# Shaping a minibinder against nucleoid-associated protein A2004_03590

The starting design is a 76-residue, four-helix minibinder that sits against a mostly helical surface of its target, nucleoid-associated protein A2004_03590 from Spirochaetota.

Target sequence: MNSIMKMLKDPQAFARQAAEMQQKVASVTAKGSAGGGMVCVTINGAMEMLAVEIAPEVVDPQDVVILQDLVRAAYNDASSKIKQALQGEVAKSAGLGGMNPFGDGSGLGT

Starting binder: SPLFDRLQGMSDEELMEAFREELSSLLERADSMSDEEQMQEFFQKFLVFLVASLGPPGMVEGMKRVAEEVAAAANS

Predicted structure:
């Protein structure tokens, strides 16, 4: 029986490993910005929006479309950055060849 | 990673099928690999698919189910 099959037949070991990977993905954060920093959006690796920061200078009730565009752009920037951060963690885990790439709490960034 | 690039834009169903194919290929090669190599490649593939899906809760359970099915078929 190979090592992969041993792990898969141990439901607690596999579930624990999968949960640790999912939790580490969710612990990675990235901050995107638009409009020269007037709108910033922070997300995590599960794509959950954690914060939105809006400079008062872009809040104009007569031109809401500009603010909507900036928020969308800031989110897209954050999304690009979180994907890059997660890809970097995958590459780092492969280069380490470790027993558990999530054994170090800093392995996926933040 | 070439695998990660290939997965971009796939639905959850497409990702699960691709994961099944990658795991089946790995298990077919397992006899020529050390235990450490097997675990390293499995983990790397698992993480790549998890990142490609951006980790919804049902994705991990689905990947576990597919891995169990592939292992059972290889052991038959």
């Amino acid at each position: 029986m190979n090592s992969i099959m041993k792990m898969l037949k141990d439901p607690q070991a596999f579930a624990r490993q999968a949960a640790e990977m999912q939790q580490k993905v969710a612990s990675v954060t990235a901050k995107g910005s638009a409009g020269g920093g007037m709108v910033c959006v922070t997300i995590n690796g599960a794509m959950e929006m954690l914060a939105v920061e809006i400079a008062p200078e872009v809040v104009d009730p007569q031109d809401v479309v500009i603010l909507q565009d900036l928020v969308r752009a800031a989110y897209n920037d954050a999304s690009s950055k979180i994907k890059q951060a997660l890809q970097g963690e995958v590459a780092k885990s492969a280069g380490l060849g470790g027993m558990n790439p999530f054994g170090d709490g800093s392995g996926l960034g933040t | 990673s070439p695998l990660f690039d290939r997965l971009q834009g796939m639905s959850d169903e497409e990702l699960m099928e691709a994961f099944r194919e990658e795991l089946s290929s790995l298990l077919e090669r397992a006899d020529s690999m050390s235990d450490e190599e097997q675990m390293q490649e499995f983990f790397q593939k698992f993480l790549v698919f998890l990142v490609a899906s951006l980790g919804p809760p049902g994705m991990v359970e689905g990947m576990k189910r597919v891995a169990e099915e592939v292992a059972a078929a290889a052991n038959s």

Binder helix 3 supplies most of the interface, running from target Ser3 and Ile4 past Phe14 and Met21 to Leu86 and Val90. Helix 2 covers target Ile4, helix 4 reaches from target Gln22 to Met5, and helix 1 touches target Gln87.

All structures here are predictions, and all changes in binding are computed from them, not measured. Each round is compared with the incumbent, the best design so far.

## Round 1: aspartate 35 to threonine, leucine 54 to serine

These replacements score about level with the incumbent, which stays. Thr35 preserves the hydrogen bond to target Ser3, and Ser54 meets target Met47 as leucine does, suggesting that neither contact needs its original side chain.

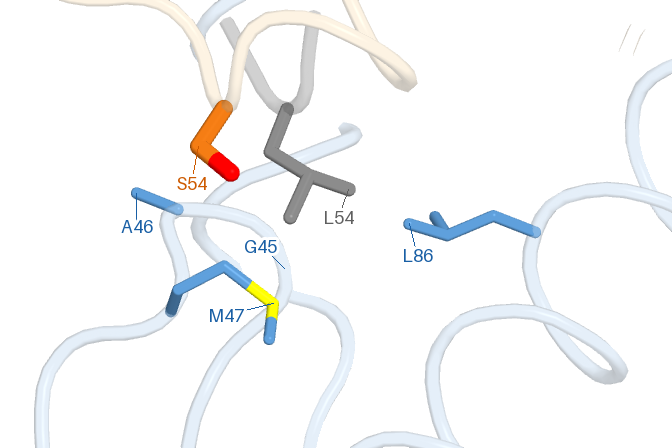
Leucine 54 to serine near target Met47 and Leu86, with the old side chain gray, the new one orange and target residues blue. The close-ups each come from a single predicted structure, whose polar contacts are dashed; a bond that most other predictions lack is treated as absent in the text.

## Round 2: alanine 30 to methionine, phenylalanine 42 to glycine

Predicted affinity is lower, and the variant cannot be placed reliably. In the incumbent, Ala30 touches target Asn2, while Phe42 fits among target Ile4, Met7 and Phe14. Glycine plausibly empties that hydrophobic site and loosens the helix, though methionine may contribute.

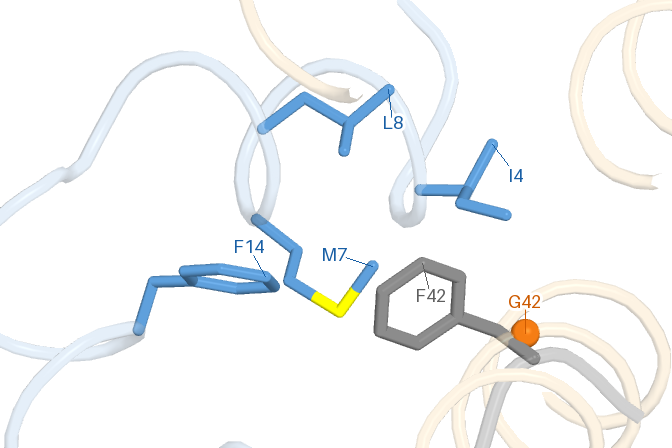
Phenylalanine 42 to glycine, with target Ile4, Met7 and Phe14.

## Round 3: leucine 27 to serine, phenylalanine 46 to asparagine

The pair scores below the incumbent, with no dependable binding geometry. Leu27 normally covers target Ile4, and Phe46 lies against target Phe14, Ala18 and Met21. Smaller polar groups probably match these oily surfaces poorly.

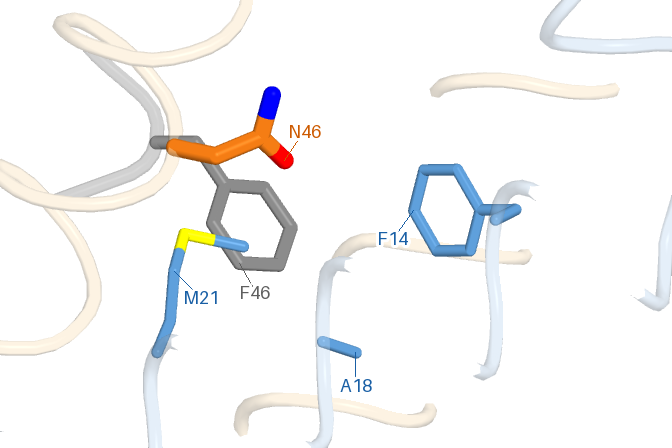
Phenylalanine 46 to asparagine, facing target Phe14, Ala18 and Met21.

## Round 4: leucine 26 to tyrosine, proline 57 to aspartate

This variant has lower predicted affinity and an uncertain placement. Beforehand, Leu26 rests on target Ile4 and Pro57 grazes target Gln22. Crowding by tyrosine or a loosened binder loop could be responsible.

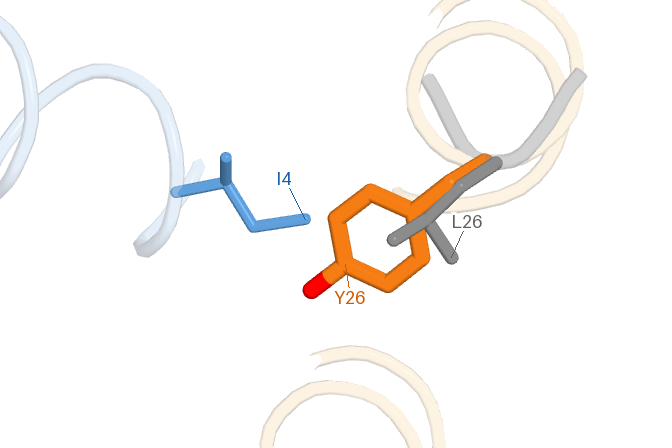
Leucine 26 to tyrosine beside target Ile4, overlaid on the incumbent's pose.

## Round 5: glutamine 38 to leucine, leucine 50 to asparagine

The result falls below the incumbent, and its contacts cannot be trusted. Leucine cannot reproduce Gln38's side-chain hydrogen bond to the target Ser3 backbone, while asparagine may cover target Met21 and Gln22 less well than Leu50.

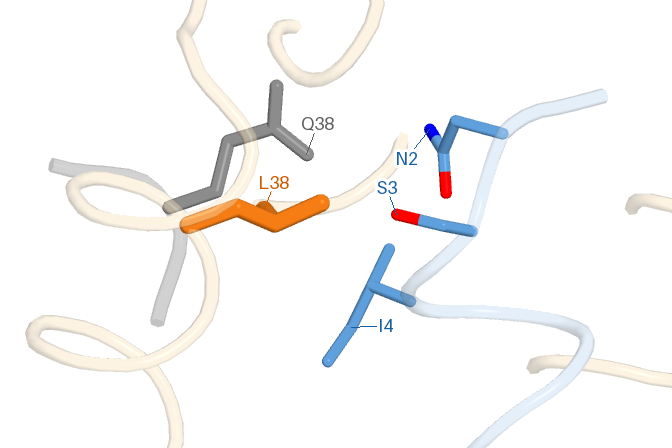
Glutamine 38 to leucine, near target Asn2, Ser3 and Ile4.

## Round 6: phenylalanine 4 to leucine, valine 60 to tyrosine

Predicted affinity is essentially unchanged, so neither is kept. Leu4 retains target Gln87 and adds Val90, while position 60 trades target Gln22 for Ala18. Small gains and losses may cancel.

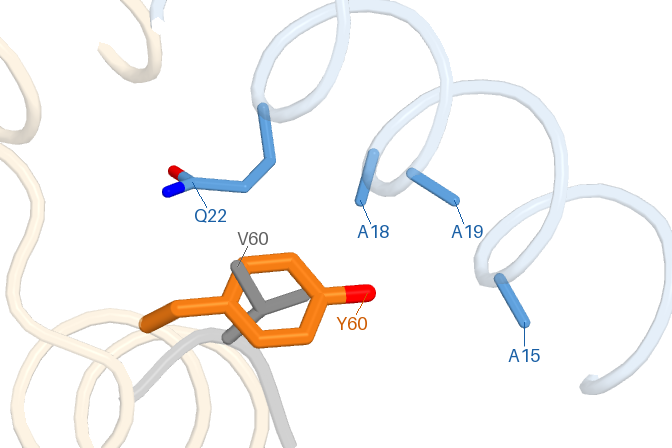
Valine 60 to tyrosine, with target Ala15, Ala18, Ala19 and Gln22.

## Round 7: aspartate 35 to alanine, glutamine 40 to asparagine

The variant roughly ties, leaving the starting design in place. Ala35 gives up the hydrogen bond to target Ser3, and the shorter Asn40 loses the one to the target Ala94 backbone. Both bonds appear dispensable.

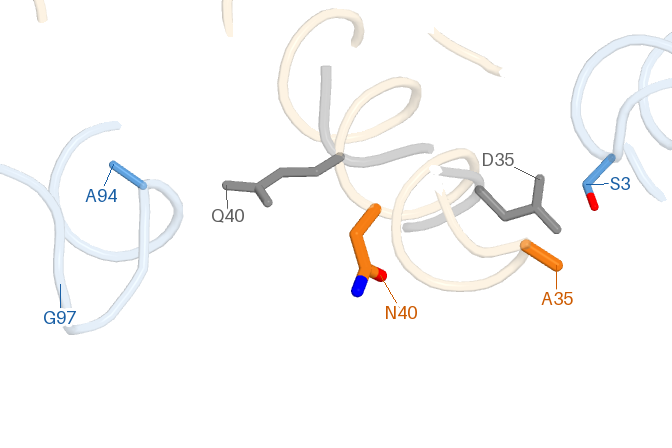
Aspartate 35 to alanine and glutamine 40 to asparagine, with target Ser3, Ala94 and Gly97.

## Round 8: phenylalanine 43 to asparagine, leucine 54 to proline

Together these score far above the incumbent and are carried forward. Asn43 keeps phenylalanine's contact with target Met21 and adds a hydrogen bond to target Gln17, so an amide seems to suit this partly polar spot. Pro54 still meets target Met47 and may stiffen its own loop. Either replacement could drive the gain.

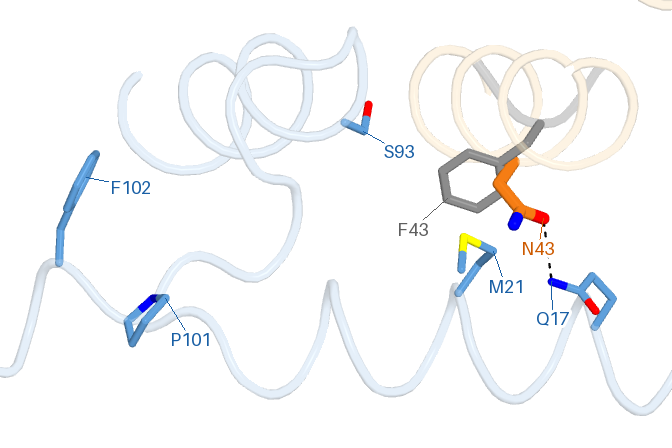
Phenylalanine 43 to asparagine, among target Gln17, Met21 and Phe102.

## Round 9: asparagine 43 to phenylalanine, valine 51 to glutamine

Predicted affinity is lower. The binder shifts, and the restored ring touches target Met7, Gln17, Met21, Ser93 and Ala94 but lacks the hydrogen bond. Gln51 leaves valine's partners, target Leu86 and Val90, to bond with the target Gly45 backbone. The new contacts apparently do not repay the losses.

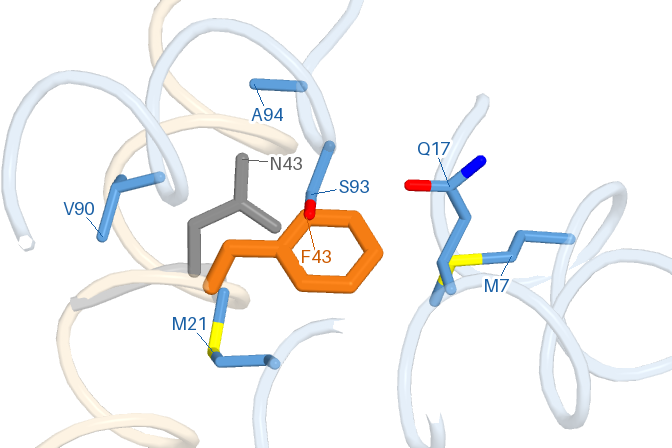
Asparagine 43 to phenylalanine near target Gln17 and Met21, with the old binder overlaid on the new pose.

## Round 10: phenylalanine 4 to leucine, phenylalanine 42 to leucine

This pair scores above the incumbent and succeeds it. Leu4 again adds target Val90. Leu42 keeps target Ile4 and Met7 but releases Phe14 and Gln17, which binder Phe19 and Phe46 respectively pick up. Since Leu4 also appears in the neutral round 6, repacking around position 42 is a tempting explanation, though no variant isolates it.

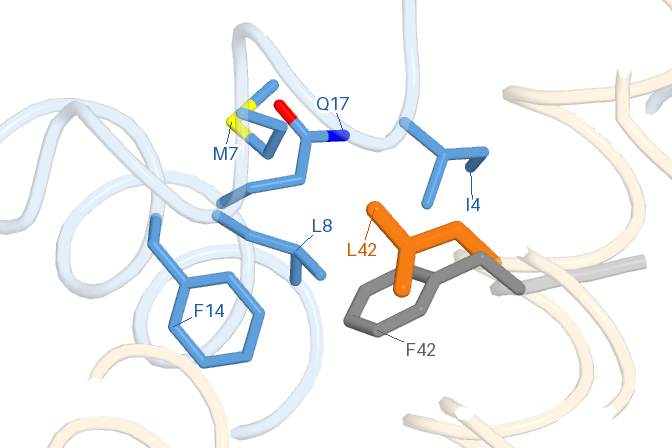
Phenylalanine 42 to leucine, among target Ile4, Met7, Phe14 and Gln17.

## Round 11: valine 48 to isoleucine, proline 54 to isoleucine

The two isoleucines give lower predicted affinity. Position 48 still touches target Val90, and position 54 adds target Lys83 to Met47. These contacts do not explain the decline; losing proline's rigidity might.

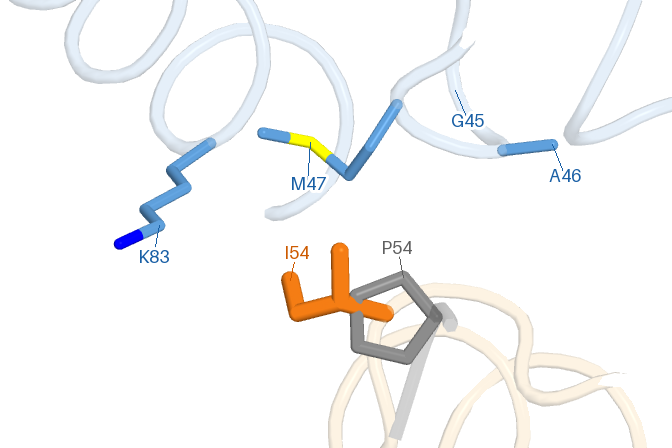
Proline 54 to isoleucine, beside target Met47 and Lys83.

## Round 12: alanine 67 to tyrosine, glutamate 68 to valine

The variant scores far below the incumbent. Tyr67 keeps alanine's contacts with target Leu8 and Phe14 and adds hydrogen bonds to the target backbone at Met7 and Leu8. Yet binder Leu23, Leu27 and Ala30 lose contacts, suggesting that the ring disturbs helix 2. Val68 gives up only faint contacts with target Leu8 and Pro11.

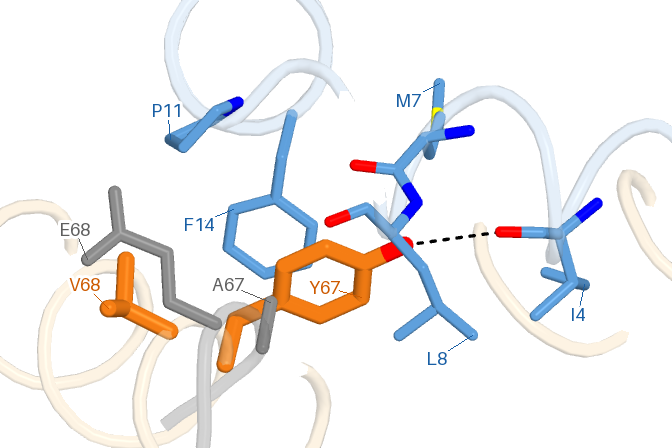
Alanine 67 to tyrosine and glutamate 68 to valine, near target Met7, Leu8 and Phe14.

## Round 13: valine 51 to asparagine, proline 54 to valine

Predicted affinity is much lower. Asn51 keeps target Leu86 but loses Val90, and Val54 comes away from target Met47. A polar group on a hydrophobic patch and a more flexible loop are both plausible costs.

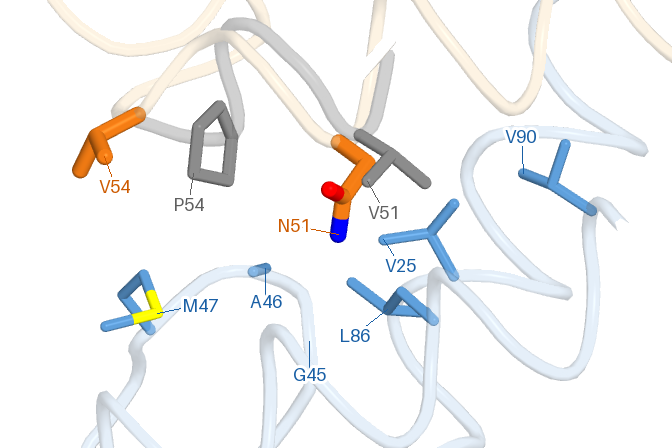
Valine 51 to asparagine and proline 54 to valine, with target Met47, Leu86 and Val90.

## Round 14: leucine 50 to histidine, alanine 71 to glutamate

Predicted affinity is higher, and both replacements join the incumbent. His50 preserves leucine's packing against target Met21 and Gln22 while hydrogen bonding to the target Ala18 backbone. Glu71 stays against target Leu8 and forms a salt bridge with Lys9. Each adds a polar interaction while retaining its packing, which may explain their joint gain.

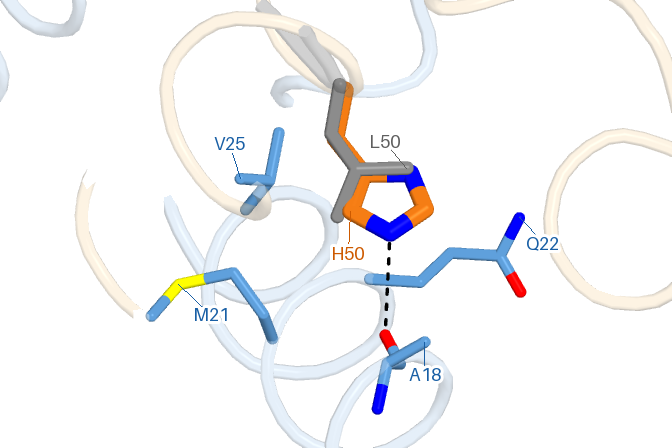
Leucine 50 to histidine, facing target Ala18, Met21 and Gln22.

## Round 15: leucine 26 to tyrosine, leucine 27 to tyrosine

The tyrosines score far below the incumbent. Tyr26 still meets target Ile4, but Tyr27 loses it, keeping target Met5 and Leu8. Binder Ala30 also leaves target Asn2 and Ile4, as though the rings prop helix 2 away.

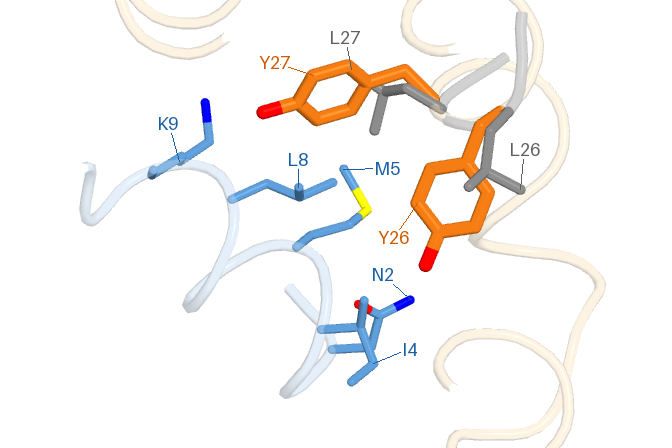
Leucines 26 and 27 to tyrosine, near target Ile4, Met5 and Leu8.

## Round 16: valine 51 to glutamate, glutamate 68 to aspartate

Here predicted affinity is far lower. Glu51 loses target Val90 and puts a charge beside target Leu86, while position 68 remains marginal near target Pro11. Stripping water from the Glu51 carboxylate is the likelier penalty.

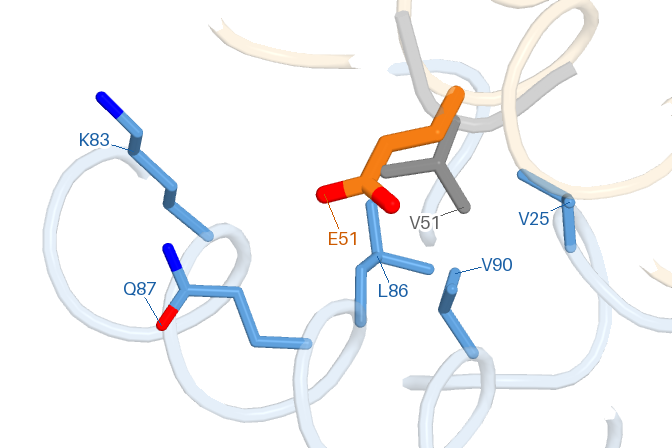
Valine 51 to glutamate, among target Val25, Leu86 and Val90.

## Round 17: leucine 26 to phenylalanine, alanine 67 to glycine

This combination scores below the incumbent. Phe26 retains target Ile4, but binder Ala30 again loses target Asn2 and Ile4. Without alanine's methyl group, Gly67 only brushes target Phe14. Excess bulk at one site and too little at the other may both matter.

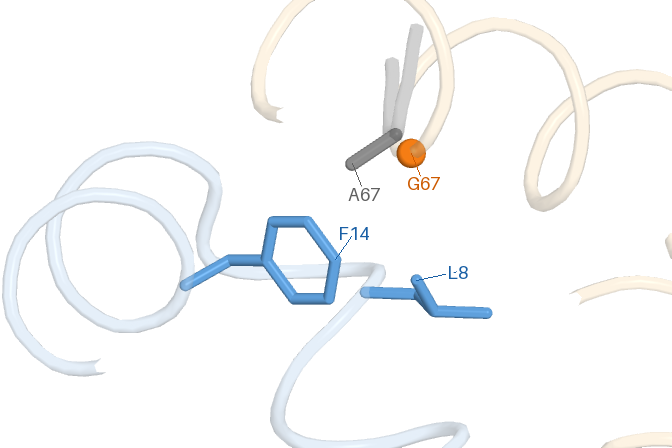
Alanine 67 to glycine, beside target Leu8 and Phe14.

## What this target wants from a binder

The best design comes from round 14 and scores far above the start, carrying Leu4, Leu42, Asn43, His50, Pro54 and Glu71.

Final binder: SPLLDRLQGMSDEELMEAFREELSSLLERADSMSDEEQMQELNQKFLVFHVASPGPPGMVEGMKRVAEEVEAAANS

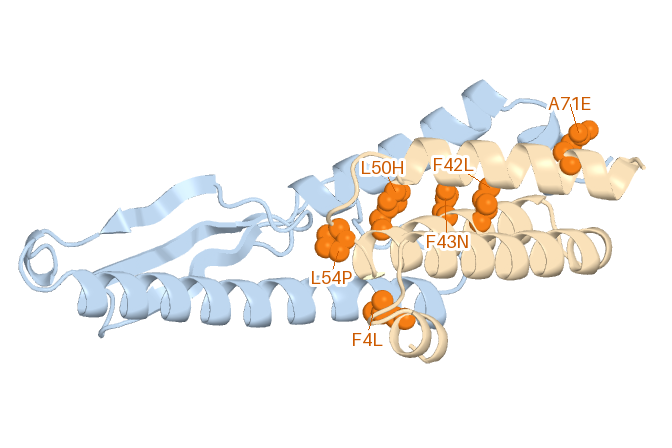
The final complex, with the target pale blue, the binder pale orange and side chains that differ from the start as orange spheres.

Because replacements come in pairs, preferences at single positions are inferences. The predictions favor a hydrophobic core: binder leucines 26, 27 and 42 around target Ile4, binder Phe46 against target Phe14 and Met21, and binder Leu47 and Val51 against target Val90.

Around that core, they favor polar side chains with specific partners: Asn43 with target Gln17, Glu71 with target Lys9, and Gln38 and His50 with the target backbone. Proline appears to suit binder position 54, and alanine position 67, while positions 35, 40 and 60 seem tolerant.

The predictions argue against polar or charged residues at binder position 51, aromatic rings at 26, 27 or 67, glycine at 42 or 67, and small polar groups at 27 or 46. New hydrogen bonds seem to help most when the surrounding hydrophobic packing survives.